Minibinder design against a bacterial putative restriction endonuclease domain-containing protein

Target sequence: MAQKETALHPESSGRGNPEAPSRRLTYEEFLEWCDEDTLAEWIDGEVIMSSPASLRHQELSRFLTQLLGVYVQEKNLGVVVAAPFQMKTGPELPGRQPDLLFVSREHLDRLKGTFLEGPADLVVEIVSPESRQRDRGEKYAEYEAGGVREYWLLDPEEERADFFFLGSDGRYDRLHPNAQGVYVSQTVPGFWIEVGLLWRRPFPSLLELQRKLGLSE

Starting binder sequence: MSEFEIMKDAIKSVLKFLEKSKTPKEKKMYKNALESFMNQAKRHLSDEEVEELRKIVEEGLKKVQ

Backbone model:
């Protein structure tokens, strides 16, 4: 049986390559260095590698991707993309890899083949103990300045969710669930979630939640 | 964690990045975030907690001039 040779780049096949480049890269060089499996961000020329996500993190990420992704698709509202996928919110801002992002139909021109050029309309970060300060500190500042309209911080270990929405003054306001613990998205029309469900194991039925959101009978 | 502790940690993280920032635009971005945090603190924390955070921010800003 003959073997066909079809390797693009042996080094580019580096699934989860643990070593960052030894020199500063432009963002374009960084994108070329990354492949679909690379867990990394880019800050002022430096590549910052990430560890694979925990099971708890992946369970929450998958649940939200499925729920939001189907809702957005069925309502024809735009596109939902999960990590790994790069976002460059502005030319002078870091390159980030959010856990989940939503790009509305009016902003689909920002979606390039390998990255989002400009802010997502919604970013979700699922917090881990080692990322907690970064997600609440410098990422918050970067997303605010870059124009990310809605920013969710979900901390499954603390069972805490924070929701931020960009006001007309360019500053985030913190929004709260209503008295029933329901948060209503400001950028995904008609989408809501009962925050307490984010911490349940097992997660509730996706089919039942989709029905409550008006997707199916 | 209490709301105060969460906000204090966020402020300290941004102050660390402000201290390391290299351009006026980066510095403005972090200063804007600090202002946003203080506005949120005024809505959610006691006057004593807000004053403590204000002192932390003021001390951090002195390092950057």

All structures and outcomes here are computed predictions, not experimental measurements.

Variant 1. I6V shortens a side chain in binder helix 1 that rests against target R136 and R160. The replacement is predicted to be neutral for binding, and the starting design remains the reference, meaning the best design so far. V6 touches only R160, while binder S13 loses its hydrogen bond to target E138 and binder M29 leaves target L93. These contacts appear to be dispensable.

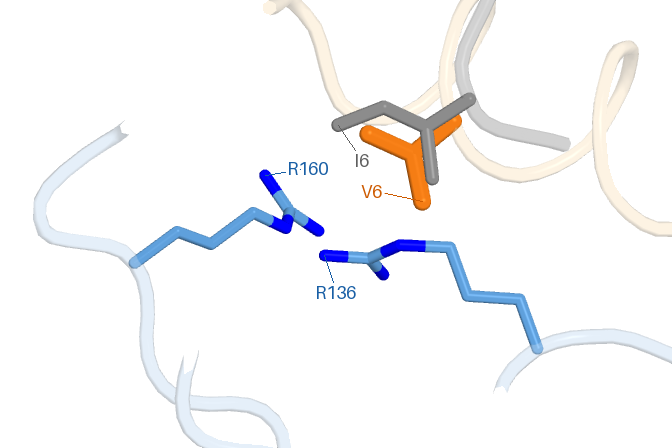
I6V beside target R136 and R160, with the old side chain in gray, the new one in orange and target residues in blue. Each close-up shows one of several predicted models, with close polar atoms joined by dashes; a bond that most other predictions lack is treated as absent in the text.

Variant 2. K22L+E35D changes a binder loop lysine that pairs with target D44 near the like-charged R24, and a helix 2 glutamate that pairs with target R171. Predicted affinity decreases, and the reference stays. Neither new residue holds a steady contact, and binder N32 also lets go of R171. Binder F17 and Y30 gain contacts with target I43 and E142, respectively, but binder E26 approaches the like-charged D44. The lost salt bridges may explain the decline, though the two replacements cannot be separated here.

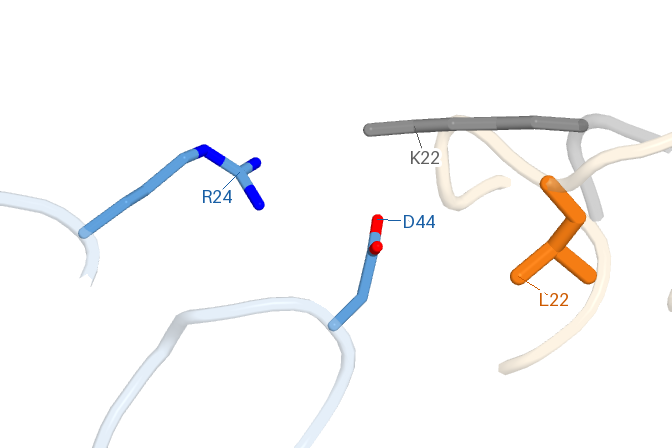
K22L with target R24 and D44.

Variant 3. V14L+A33K enlarges two binder residues: V14 in helix 1, which lies against target G137, and A33 in helix 2, which lies against target A141. This binder is expected to bind far less tightly and is set aside. It cannot be placed on the target with confidence. Glycine and alanine let a neighboring helix come very close, so either larger side chain may simply lack room.

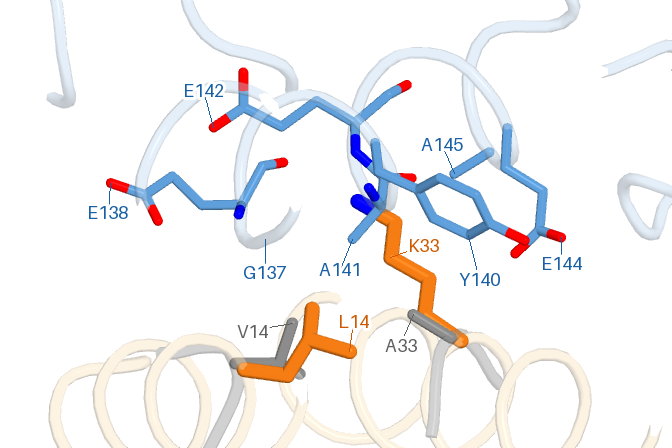
V14L+A33K laid onto the reference pose, with target residues including G137, Y140 and A141.

Variant 4. I6V+E35D shortens the binder side chains that meet target R136 and R160 (I6) and target R171 (E35). The pair leaves predicted affinity about the same and is not carried forward. V6 touches both of its arginines this time, and D35 keeps the salt bridge to R171, although binder S13 again loses its bond to target E138. Aspartate can evidently serve at position 35, which points tentatively to K22L as the problem in variant 2.

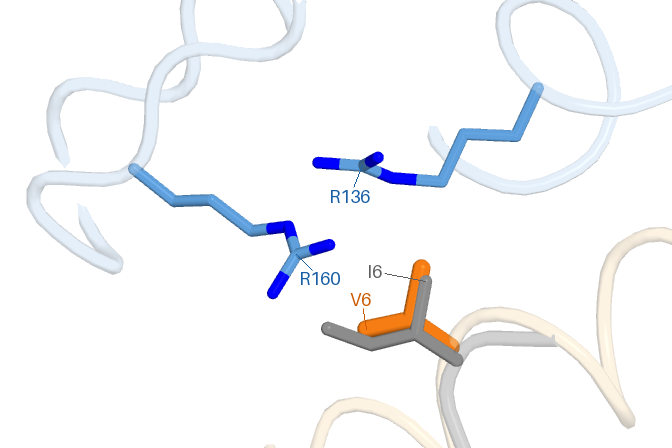
I6V with target R136 and R160.

Variant 5. Y30L+S36M alters binder helix 2, where Y30 leans on target A141, and S36 touches target Y140 and hydrogen-bonds to E144. The pair likely makes a far looser binder than the reference and is dropped. No reliable bound arrangement emerges. Methionine cannot reproduce the serine hydrogen bond and may crowd the site, while leucine lacks the reach of tyrosine. Either could be responsible.

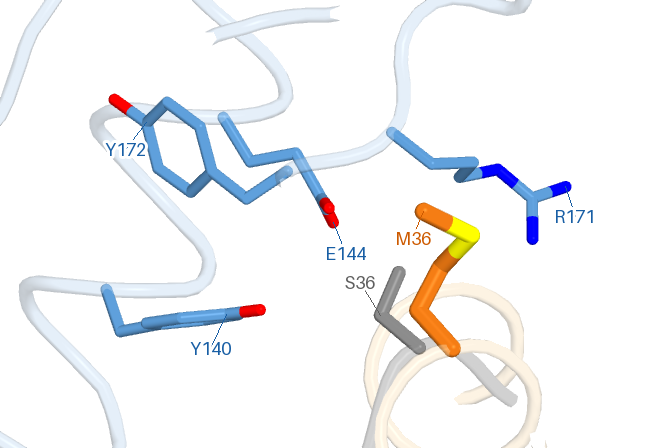
S36M laid onto the reference pose, with target Y140, E144, R171 and Y172.

Variant 6. F17K+N32Y replaces a binder helix 1 ring that covers target E138 and a helix 2 amide that hydrogen-bonds to target R171. The combination is predicted to be strongly detrimental to binding, so the reference stands. K17 forms a salt bridge with E138, Y32 touches target A141, A145 and R171 and bonds to E144, and binder T23 and K25 engage target D44. However, binder E3, A10 and S13 lose their links to target R160, R136 and E138, respectively. The new contacts may come at the price of unseating helix 1.

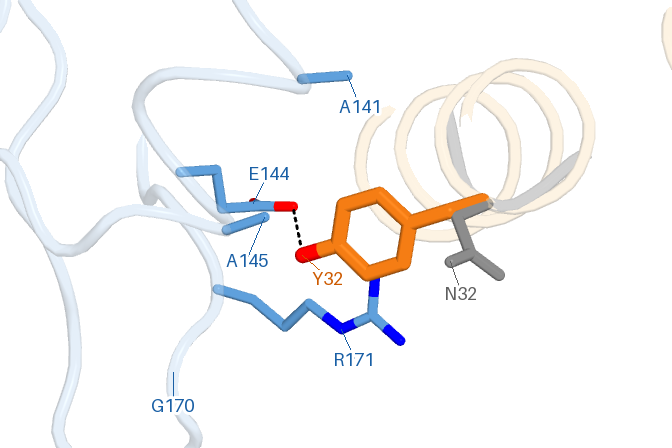
N32Y with the reference binder laid onto the variant's pose, beside target A141, E144, A145 and R171.

Variant 7. S13D places an acid in binder helix 1, where serine touches target Q133 and hydrogen-bonds to E138. Predicted affinity increases, and this variant becomes the reference. D13 keeps the Q133 contact, adds target G137 and hydrogen-bonds to the backbone of E138. A carboxylate is a good acceptor for a backbone NH, which plausibly outweighs the negative charge of the nearby glutamate.

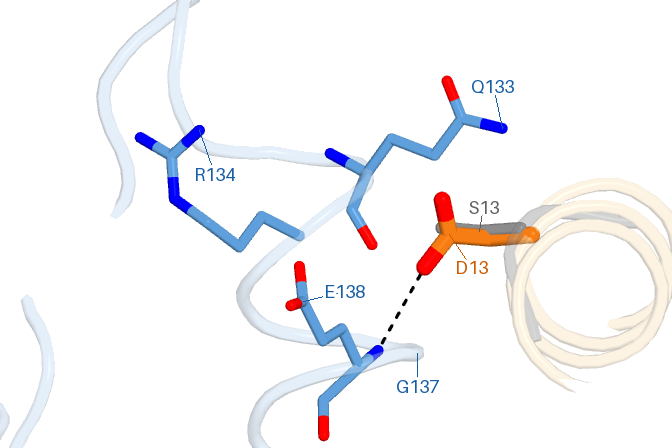
S13D with target Q133, R134, G137 and E138.

Variant 8. F17Y adds a hydroxyl to the binder ring lying on target E138. The binder is expected to bind about as tightly as the reference, and F17 is retained. Y17 keeps the packing and adds a hydrogen bond to E138. That bond may only repay the cost of stripping water from both groups.

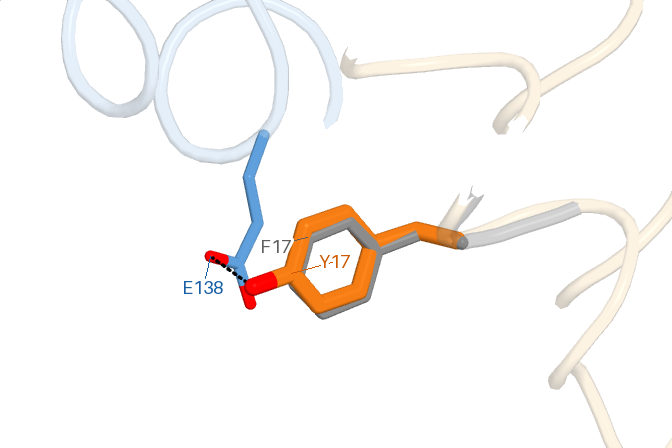
F17Y with target E138.

Variant 9. Q40M removes a binder helix 2 amide that hydrogen-bonds to target Y140. The replacement severely compromises predicted affinity and is not kept. M40 packs against target Y140 and F164, while binder K22 pairs with target D44 and binder E35 adds packing on target R171. These gains do not compensate, suggesting that position 40 needs a polar group despite its aromatic neighbors.

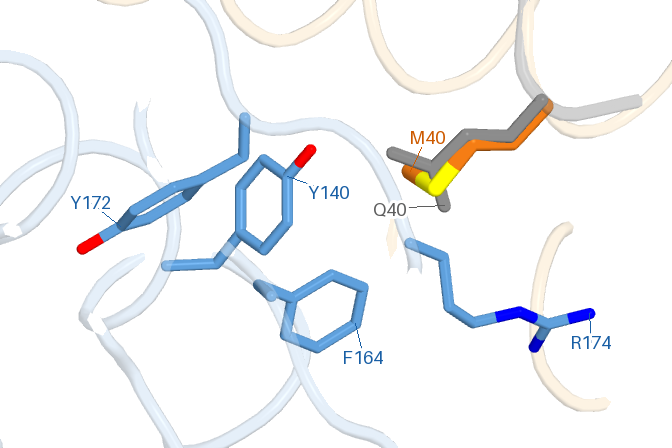
Q40M with target Y140, F164, Y172 and R174.

Variant 10. I6V+Q40F trims the binder side chain on target R136 and R160 and puts a ring in place of the amide bonded to target Y140. The result is likely a much looser binder, and the reference is unchanged. V6 keeps both contacts and F40 meets target Y140, F164 and R174, but binder N32 loses its hydrogen bond to target R171. Since I6V was neutral earlier, a nonpolar residue at position 40 is again the probable cause.

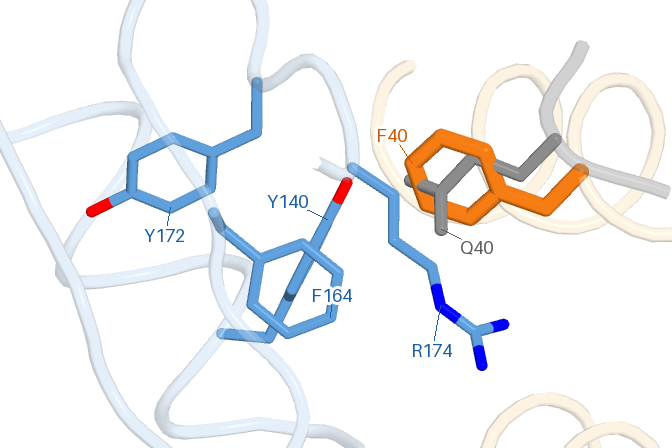
Q40F with target Y140, F164, Y172 and R174.

Variant 11. N32Y, now alone, replaces the binder asparagine that touches and hydrogen-bonds to target R171. It is predicted to be highly detrimental to binding and is discarded. The binder finds no dependable placement, perhaps because the ring is too bulky for its usual position beside R171. This replacement could also account for variant 6, leaving the effect of F17K unknown.

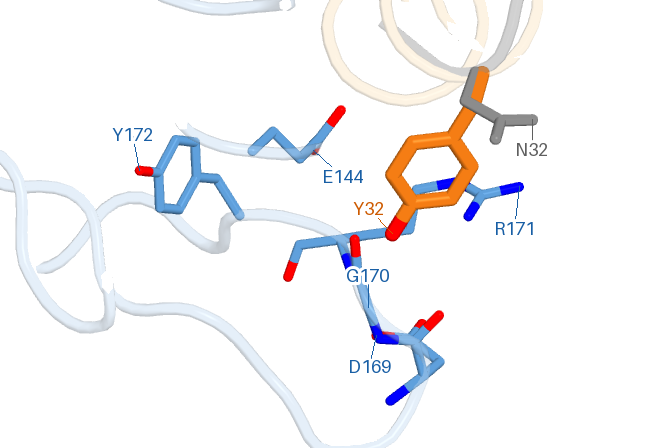
N32Y laid onto the reference pose, with target E144, D169, G170, R171 and Y172.

Variant 12. K25N+Y30V shortens two residues of binder helix 2: K25, salt-bridged to target E92, and Y30, resting on target A141. Computed affinity falls sharply, and neither replacement is kept. N25 only grazes E92, and V30 has no lasting contact. Helix 1 contacts also shift: binder D13, K16 and F17 gain packing, while binder M1, E3 and I6 lose links to target E158, R160 and R136, respectively. Weaker support from helix 2 may let the whole binder tilt.

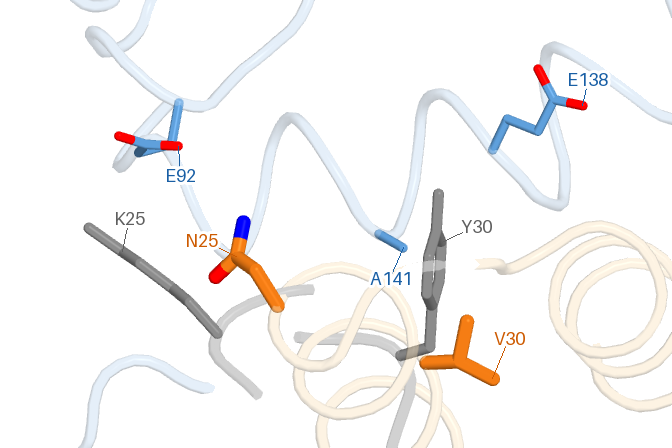
K25N+Y30V with target E92, E138 and A141.

Variant 13. K25E reverses the charge of the binder lysine paired with target E92. This binder is predicted to hold about as tightly as the reference, which keeps K25. E25 makes no persistent target contact, so the salt bridge seems to contribute little. By inference, Y30V is the likelier cause of the loss in variant 12.

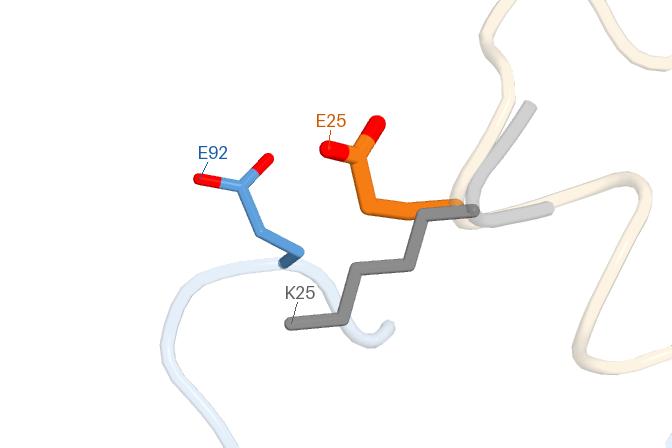
K25E with target E92.

Variant 14. F37M exchanges the binder helix 2 ring that sits on target Y140 for a flexible side chain. The replacement boosts predicted affinity and joins S13D in the reference. M37 still packs against Y140, and binder Q40 now also touches target R174 and hydrogen-bonds to the backbone of target Y172. Methionine may let this end of the helix settle more closely.

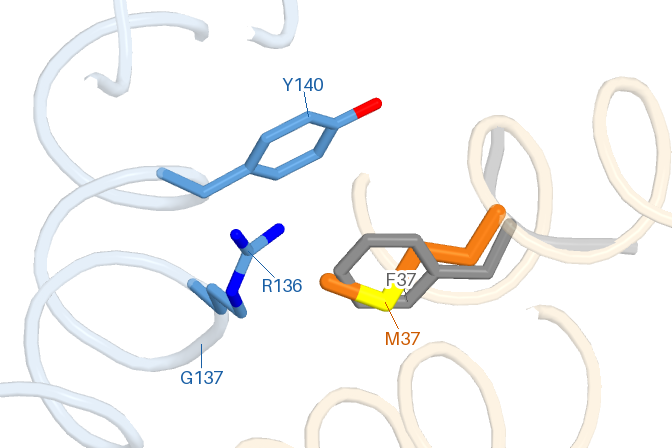
F37M with target R136, G137 and Y140.

Variant 15. Q40D+H44E puts two acids in binder helix 2. In the reference, Q40 hydrogen-bonds to target Y140 and the Y172 backbone and touches F164 and R174, while H44 packs against and bonds to target H176. The pair likely makes a tighter binder and becomes the reference. D40 gives up the glutamine's hydrogen bonds for a salt bridge with R174, and E44 touches R174 while keeping a bond to H176. Negative charge beside the arginine is a plausible explanation, but neither replacement can be credited alone.

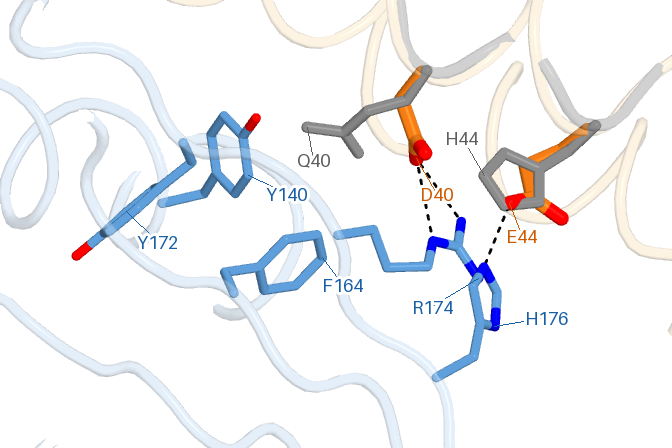
Q40D+H44E with target Y140, F164, Y172, R174 and H176.

The best design overall carries S13D+F37M+Q40D+H44E. It is predicted to bind far better than the starting design, with a confidently modelled interface.

Final binder sequence: MSEFEIMKDAIKDVLKFLEKSKTPKEKKMYKNALESMMNDAKRELSDEEVEELRKIVEEGLKKVQ

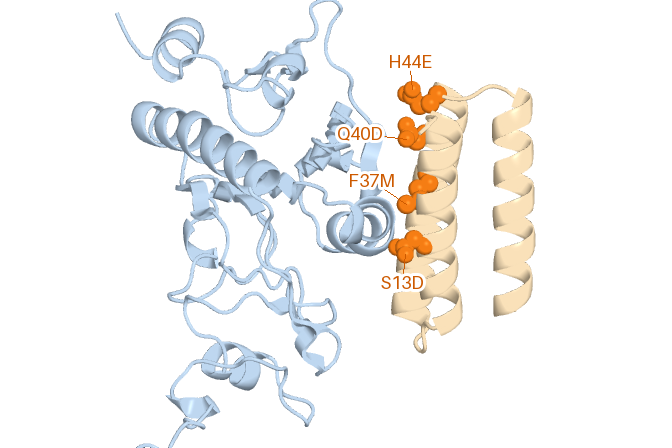
The final complex, with the target in pale blue, the binder in pale orange and the side chains that differ from the start as orange spheres.

The predictions favor two binder helices fitted closely against the helical stretch of the target from Q133 to A145. On the binder, this appears to call for compact V14 and A33 opposite target G137 and A141, a ring at position 30, and small polar N32 and S36 bonded to target R171 and E144. At binder position 37, methionine is preferred to phenylalanine against target Y140. Around this center, acids are favored at binder position 13, facing the backbone of target E138, and at positions 40 and 44 together, facing target R174 and H176.

The binder tolerates I6V, F17Y, K25E and, alongside I6V, E35D without predicted gain. The predictions disfavor methionine or phenylalanine at position 40 and tyrosine at position 32. From paired replacements only, they also caution against enlarging positions 14, 33 or 36, shrinking position 30, or placing leucine at position 22. Extra contacts alone are a poor guide, since several variants gain them and are still predicted to bind much less tightly.